# Fitting a nanobody to a RelE/ParE family toxin

The surface this nanobody covers is a patch of helices and neighbouring loops, with hydrophobic side chains set among charged ones. It belongs to a bacterial RelE/ParE family toxin from a type II toxin-antitoxin system.

Target sequence: MIRSYRDRQARRIAERRRVRKFPEDIQIRAQIKLMILNNAKSLEDLRKPPGNRLEALTGDRTGQHSIRINDQWRICFVWSGEDAYDVEIVDYH

Starting nanobody: EVQLVESGGGVVQPGGSLRLSCAASGFTSNILAMYWYRQAAGIERELIASILLDDSAWYVDSVKGRFTISRDNSENTMYLQMNSLRAEDTGLYYCAAFIEDRSSDNYLQKYWGQGTLVTVSS

Modelled complex:
Amino acid sequence: MIRSYRDRQARRIAERRRVRKFPEDIQIRAQIKLMILNNAKSLEDLRKPPGNRLEALTGDRTGQHSIRINDQWRICFVWSGEDAYDVEIVDYH
Amino acid sequence: EVQLVESGGGVVQPGGSLRLSCAASGFTSNILAMYWYRQAAGIERELIASILLDDSAWYVDSVKGRFTISRDNSENTMYLQMNSLRAEDTGLYYCAAFIEDRSSDNYLQKYWGQGTLVTVSS
């Protein structure tokens, strides 16, 4: 379950509020991915669908994981227990 | 082959009701989200309602309180209950679905239905 957000945009998208900054298709994809993250009970649940490309991050983001919205955008988060923290949408152009 | 088939459109008087259905078939993966769009003449297609795999629903402001989206998981069918219909609700109603696409490996694939016509007139 998502317990906290790092950015307001991720929170607004999770609440299904319009975020003018994102194209409609990107916002729709982000909503689906955030729903998957909120319903996951473990990191293994996030390996499905395989397009999530679950990844443990390194460097400045060590301790975080990501799942992909598309080739450019990812959702980054800290996983602990059955919960996700500091959820954020990140541009990985 | 993935198919989405809308039904339930027709002609109705203002204040009337219709129930649209969207039946999905021809897939082996989960449907992650389903959507209703409408298109009035001369206007771009508009997203009006969505339902996600967890049954959470969203509506555009112009239909809130009048339309209800739902789905039957056992039938892979989505419904749109339309009440208190108005002339401005006239248009072609499309369903869409996002399904995991094995040929794309890493991405959701969007599929469209053919549309069902709703006409609200006196």
């Amino acid at each position: 379950m998502i317990r906290s957000y790092r950015d307001r945009q991720a929170r607004r998208i999770a609440e299904r509020r319009r975020v003018r900054k994102f194209p409609e298709d990107i916002q729709i994809r982000a909503q689906i991915k955030l729903m998957i993250l909120n319903n996951a009970k473990s990191l293994e649940d996030l390996r499905k669908p395989p397009g999530n490309r679950l990844e443990a991050l390194t460097g400045d983001r060590t301790g975080q994981h990501s799942i992909r919205i598309n080739d450019q955008w990812r959702i980054c988060f800290v996983w602990s227990g059955e919960d996700a923290y500091d959820v954020e949408i990140v541009d990985y152009h | 082959e993935v198919q989405l088939v809308e039904s339930g459109g027709g002609v109705v008087q203002p204040g009337g009701s219709l129930r649209l259905s969207c039946a999905a078939s021809g897939f082996t993966s989960n449907i992650l989200a389903m959507y209703w769009y409408r298109q009035a003449a001369g206007i771009e297609r508009e997203l009006i309602a969505s339902i996600l795999l967890d049954d959470s629903a969203w509506y555009v402001d112009s239909v809130k309180g009048r339309f209800t989206i739902s789905r039957d998981n056992s039938e892979n069918t989505m419904y749109l209950q339309m009440n208190s219909l108005r002339a401005e609700d006239t248009g072609l109603y499309y369903c869409a679905a996002f399904i995991e696409d094995r040929s794309s490996d890493n991405y959701l694939q969007k599929y469209w239905g053919q549309g069902t016509l709703v006409t609200v007139s006196s």

Nothing here is measured; every structure and outcome is a prediction. Numbering is sequential along each chain, not by an antibody scheme. Each round alters the incumbent, the best design so far, which stays unless beaten. Residues are the binder's unless marked as the target's.

## Round 1: glutamine in place of Ser50, phenylalanine in place of Glu100, threonine in place of Asn106

Basically, these replacements push predicted binding downward. Glu100 originally rests against target Pro49 and Pro50, while the other two only graze the toxin. The variant has no reliable pose, so the cause is unclear.

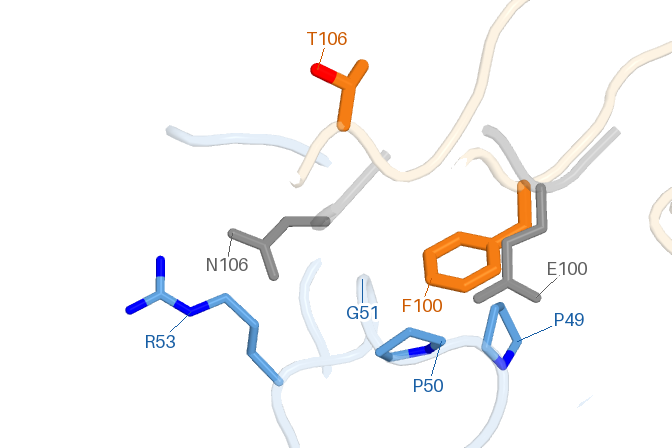
Thr106 and Phe100 overlaid on the earlier pose near target Pro49, Pro50, Gly51 and Arg53, with old side chains gray, new ones orange and target residues blue. Each close-up shows one of several predicted models, with close polar atoms joined by dashes; some don't hold up in repeat predictions, and the text doesn't count them.

## Round 2: phenylalanine in place of Tyr35, lysine in place of Leu52, isoleucine in place of Phe98

The computed outcome is a large loss of binding. The original residues cover target Ile28, Ile32 and Met35. No dependable pose emerges, but lysine plausibly suits neither the greasy target Met35 nor the positive target Arg16.

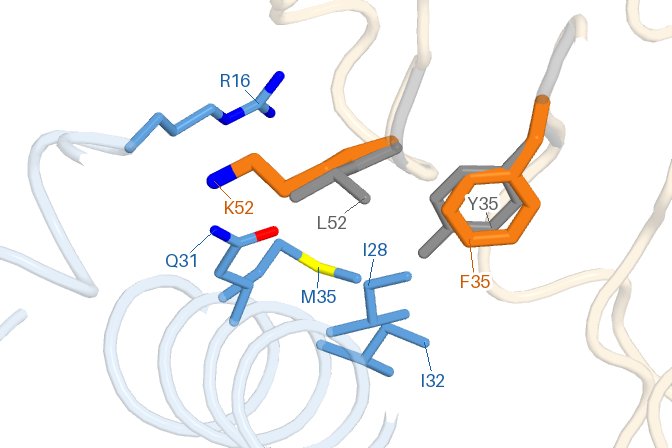
Lys52 and Phe35 overlaid on the earlier pose near target Arg16, Ile28 and Met35.

## Round 3: proline in place of Arg102, arginine in place of Lys110

This mutant looks like an improvement in the model and becomes the incumbent. Arg110 keeps lysine's salt bridge to target Asp25, perhaps with better geometry. Position 102 makes no steady contact before or after, though proline may stiffen its loop, CDR3.

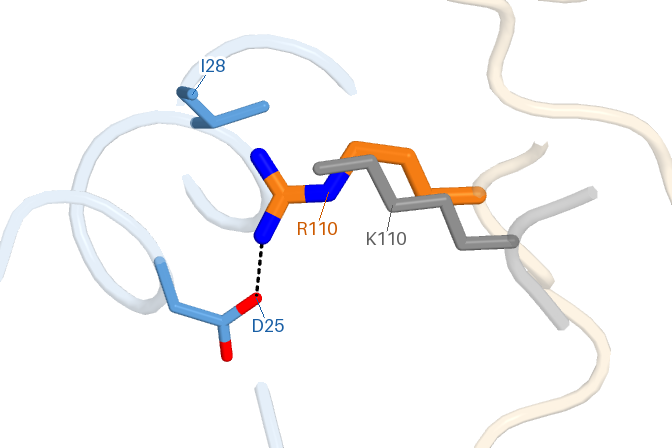
Arginine in place of Lys110, beside target Asp25 and Ile28.

## Round 4: isoleucine in place of Trp58, serine in place of Tyr107

This pair is flagged as probably looser than the incumbent in the model. Trp58 lies against target Arg16 and hydrogen-bonds to its backbone, while Tyr107 covers target Pro50 and Gly51. Smaller side chains may forfeit that coverage, although the new pose is uncertain.

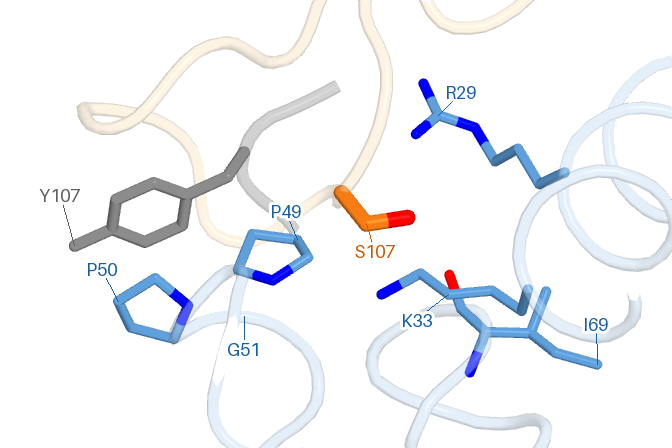
Ser107 overlaid on the earlier pose near target Pro49, Pro50 and Gly51.

## Round 5: proline in place of Leu32, glycine in place of Tyr35

Predicted affinity after these replacements is reduced. Proline still meets target Ile32, but glycine gives up target Ile28, which Leu47 now touches. Both replacements also alter backbone flexibility, possibly unsettling CDR1.

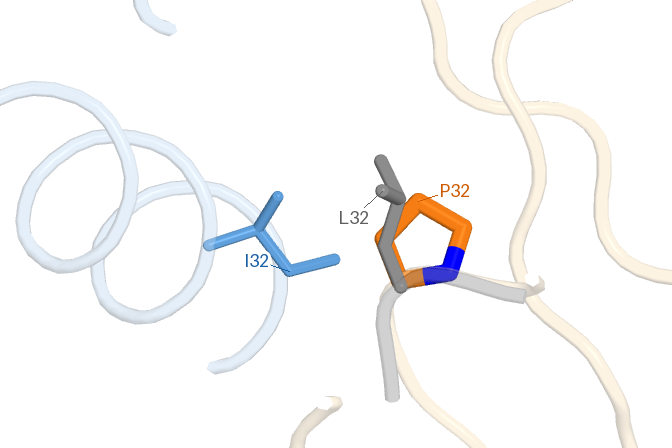
Proline in place of Leu32, beside target Ile32.

## Round 6: threonine in place of both Tyr35 and Asp54

Basically, predicted binding goes nowhere. Thr54 keeps the contact with target Met35. Position 35 again releases target Ile28, while Leu47 engages target Glu24 and Ile28, which may compensate. Tyrosine therefore seems replaceable here.

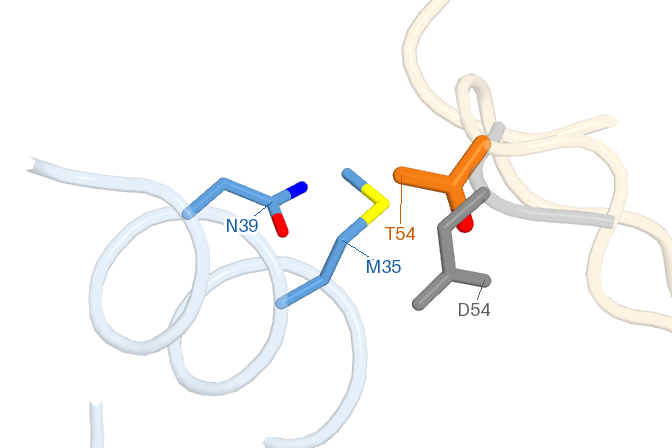
Threonine in place of Asp54, near target Met35 and Asn39.

## Round 7: asparagine in place of Asp54, tyrosine in place of Phe98

The modelled outcome is no real change in binding. Tyrosine keeps the ring contacts with target Ile28, Arg29 and Ile32 and adds a hydrogen bond to target Asp25. Asn54 stays against target Met35. An added bond does not guarantee a net gain.

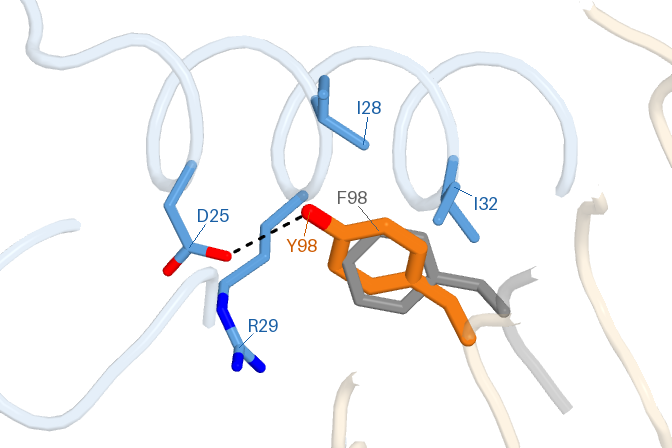
Tyr98 beside target Asp25, Ile28, Arg29 and Ile32.

## Round 8: tyrosine in place of Phe98, aspartate in place of Asn106

This mutant looks like a predicted improvement, and both replacements carry forward. Tyr98 again bonds to target Asp25, and Tyr37 gains contact with target Glu24. Asp106 stays against target Asn70 but sits near the like-charged target Asp71. The contacts do not readily explain why this pairing beats the previous one.

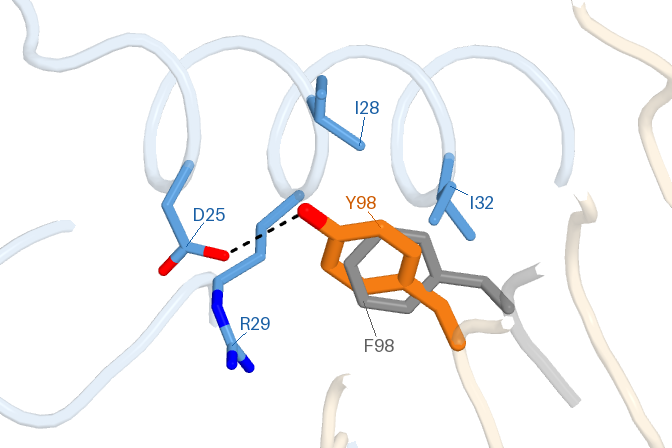
Tyrosine in place of Phe98, among target Asp25, Ile28, Arg29 and Ile32.

## Round 9: isoleucine in place of Tyr98, proline in place of Glu100, glycine in place of Tyr107

The prediction flags this trio as probably looser than the incumbent. Position 98 loses target Asp25 and Arg29, position 100 leaves target Pro49, and position 107 drops its hydrogen bond to target Arg53. New contacts from Asp105 and Asp106 apparently cannot compensate.

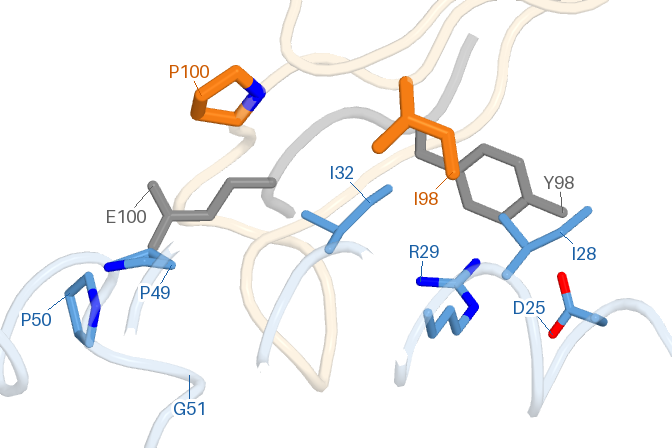
Ile98 and Pro100 with target Asp25, Ile28, Ile32 and Pro49.

## Round 10: leucine in place of Trp58, glycine in place of Asp106, phenylalanine in place of Tyr107

Expected affinity is sharply reduced. Leu58 still touches target Arg16, but Ser50 loses its hydrogen bond there. Gly106 leaves target Asn70, while Phe107, lacking a hydroxyl, trades target Arg53 for target Arg68, Asn70 and Asp71. The lost hydrogen bonds may contribute.

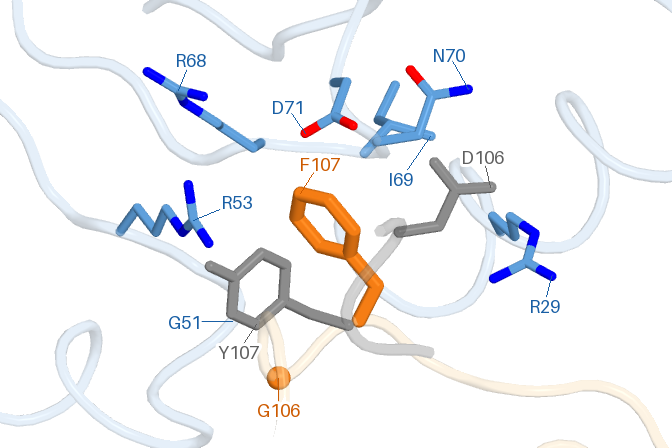
Phe107 and Gly106 with target Arg53, Arg68, Asn70 and Asp71.

## Round 11: arginine in place of Ala33, phenylalanine in place of Leu53, leucine in place of Asp54

These replacements push computed binding far downward. Ala33 sits against target Ile32, Leu53 and Asp54 meet target Met35, and Asp54 hydrogen-bonds to target Asn39. Crowding is a plausible cause, but there is no trustworthy pose to check.

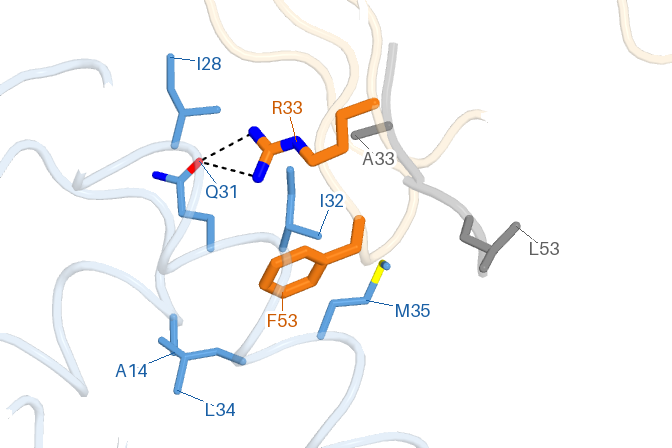
Arg33 and Phe53 with target Gln31, Ile32 and Met35.

## Round 12: alanine in place of Asp54, asparagine in place of Asp106

The predicted outcome is a loss of binding. Alanine only brushes target Met35 and loses the hydrogen bond to target Asn39. Asn106 keeps target Asn70 and removes the like-charge pairing with target Asp71, yet that does not rescue the variant.

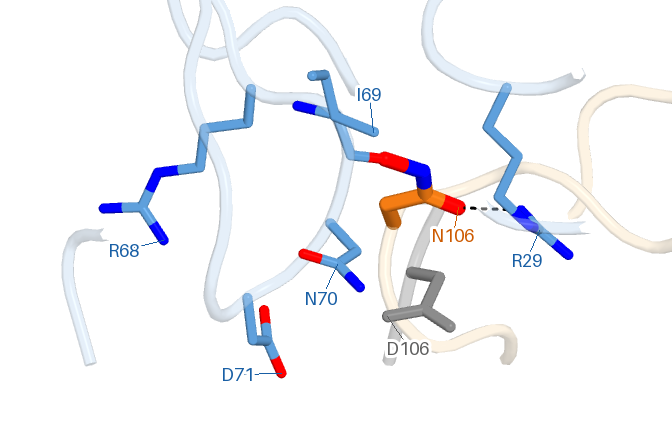
Asparagine in place of Asp106, near target Asn70 and Asp71.

## Round 13: methionine in place of Leu53, glutamate in place of Tyr98

Honestly, this mutant looks like a step backward in the model. Met53 retains target Met35. Glu98 forms a salt bridge with target Arg29 but abandons target Ile28 and Asp25. Arg110 also loses its bridge to that aspartate, perhaps disturbed by the added negative charge.

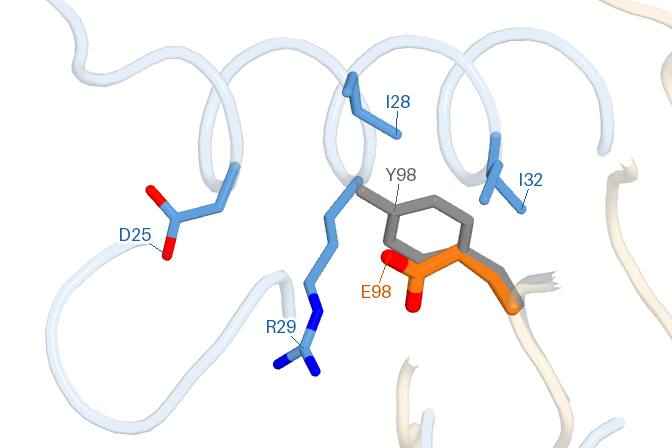
Glu98 with target Asp25, Ile28, Arg29 and Ile32.

## Round 14: aspartate in place of Glu100, glycine in place of Tyr107, methionine in place of Leu108

The prediction flags this trio as probably far tighter, and it becomes the incumbent. Asp100 keeps target Pro49 and adds a hydrogen bond to the backbone of target Gly51. Met108 extends leucine's packing from target Ile32 to target Arg29 and Lys33.

Gly107 surrenders target Arg53, but Pro102 now makes a backbone hydrogen bond with it and rests on target Pro50. Glycine may let the loop settle closer, though its presence in round 9 shows that it guarantees nothing.

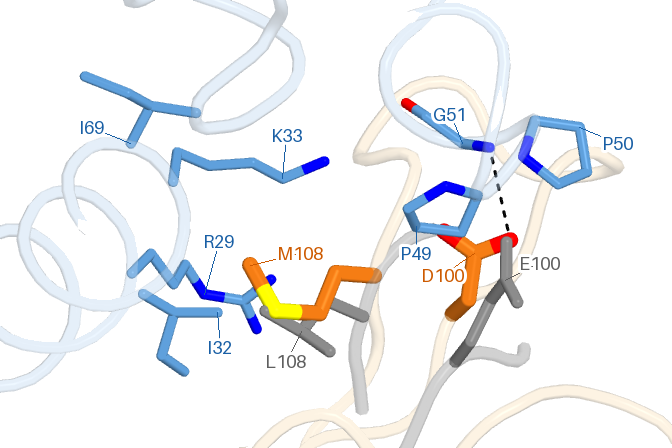
Met108 and Asp100 with target Arg29, Ile32, Lys33, Pro49 and Gly51.

## Round 15: glycine in place of Ser50, alanine in place of Ser104

Modelled affinity is greatly reduced. Position 50 loses only a glancing contact with target Arg16. However, positions 104 and 102 lose their backbone hydrogen bonds with target Arg53, and Asp100 loses its bond to target Gly51, suggesting that CDR3 shifts.

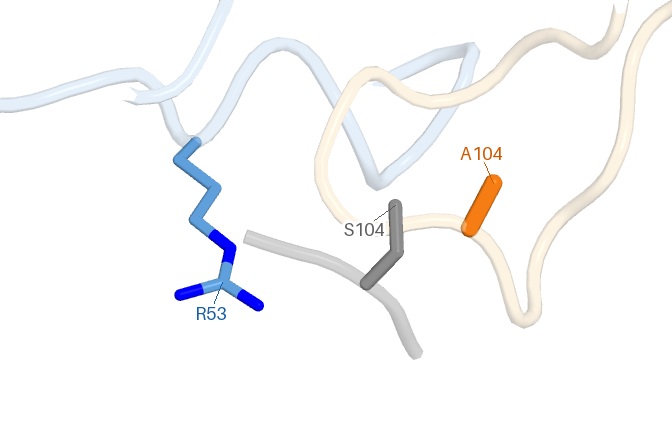
Alanine in place of Ser104, near target Arg53.

## Round 16: alanine in place of Asp54, glutamine in place of Trp58, valine in place of Pro102

Basically, this set pushes expected binding downward. Val102 preserves proline's contacts and Gln58 still meets target Arg16, whereas Ala54 loses target Met35 and Asn39. That echoes round 12, although neither round isolates the alanine.

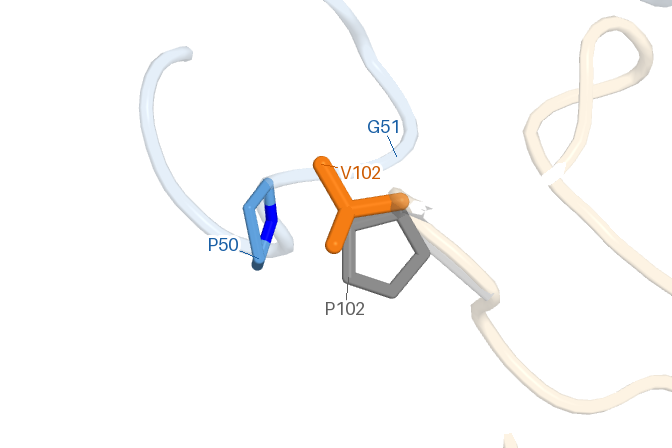
Valine in place of Pro102, near target Pro50 and Gly51.

## Round 17: valine in place of Ala33, arginine in place of Tyr98, glutamate in place of Pro102

The computed outcome is a steep loss of binding. Ala33 and Tyr98 share target Ile32, and Pro102 lies on target Pro50. Added bulk or charge may suit these nonpolar spots poorly, but the variant cannot be placed reliably.

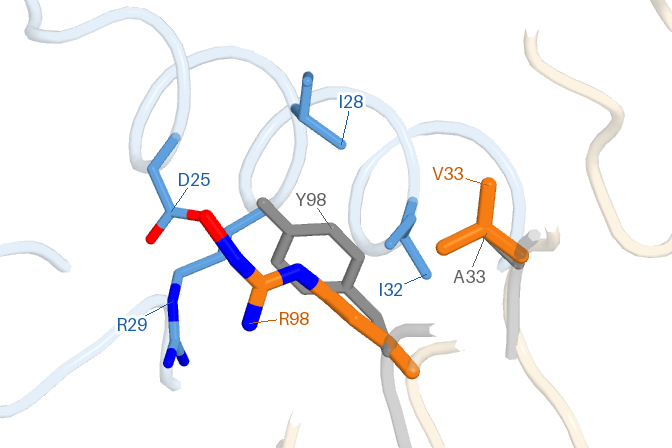
Arg98 and Val33 with target Asp25, Ile28, Arg29 and Ile32.

## Round 18: threonine in place of both Ala57 and Tyr98, lysine in place of Arg110

This mutant looks like a long step backward in predicted binding. Position 57 remains out of contact, Thr98 keeps only target Ile32, and Lys110 makes no salt bridge. Both links to target Asp25 disappear along with the aromatic ring, a likely source of the loss.

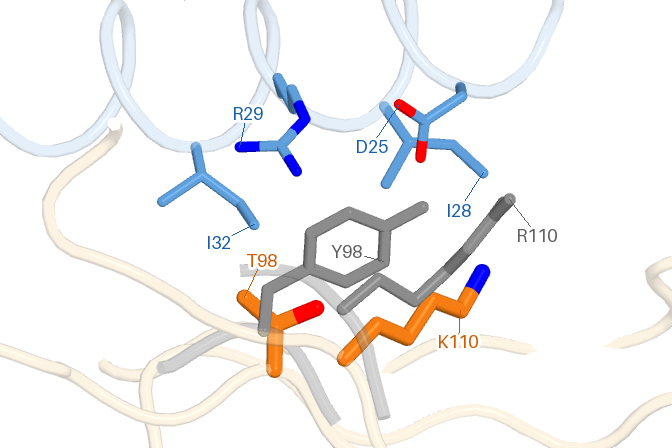
Thr98 and Lys110 with target Asp25, Ile28, Arg29 and Ile32.

## Round 19: glutamine in place of both Ala57 and Asp106, aspartate in place of Met108

The prediction flags this set as probably much looser than the incumbent. Gln57 grazes target Arg16, and Gln106 hydrogen-bonds to target Asp71 but leaves target Asn70. Asp108 gains a salt bridge with target Lys33 while giving up methionine's broad packing, which may be worth more than the new polar bonds.

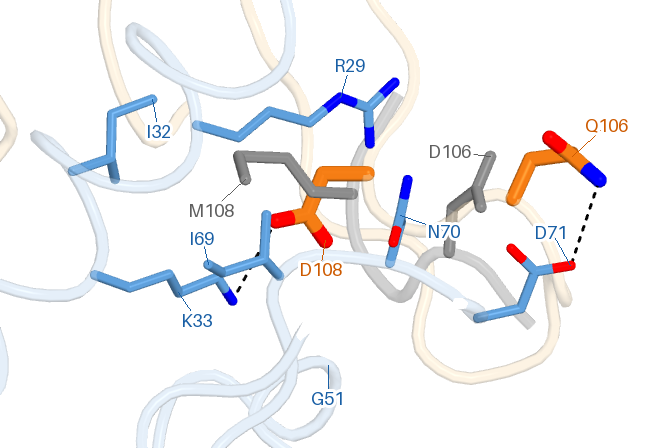
Asp108 and Gln106 with target Arg29, Ile32, Lys33, Asn70 and Asp71.

## The final design and what the target wants

The best design comes from round 14 and is predicted to bind far better than the start, with a confidently modelled interface. Its replacements all lie in CDR3: Tyr98, Asp100, Pro102, Asp106, Gly107, Met108 and Arg110.

Final sequence: EVQLVESGGGVVQPGGSLRLSCAASGFTSNILAMYWYRQAAGIERELIASILLDDSAWYVDSVKGRFTISRDNSENTMYLQMNSLRAEDTGLYYCAAYIDDPSSDDGMQRYWGQGTLVTVSS

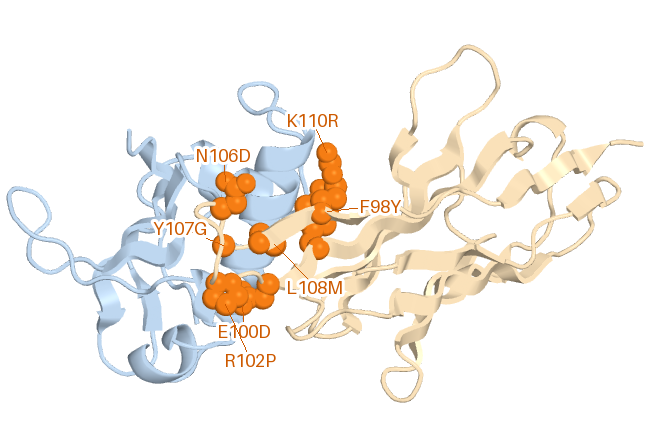
The final complex, with the target pale blue, the binder pale orange and side chains that differ from the start as orange spheres.

Because replacements always come in groups, individual preferences are inferences. The predictions favor nonpolar cover for target Ile28, Ile32 and Met35: a small residue at 33, leucines at 32, 52 and 53, an aromatic ring at 98 and methionine at 108. Around that core, they favor Tyr98 and Arg110 facing target Asp25, a small polar side chain at 54 near target Asn39, and tryptophan at 58 against target Arg16.

Along target Pro49 to Arg53, they favor a close-fitting loop that combines Asp100, Pro102, Ser104 and Gly107. They disfavor variants that enlarge 33, put alanine at 54, remove the ring at 58 or 98, or trade packing at 98 or 108 for charge, even when a salt bridge results.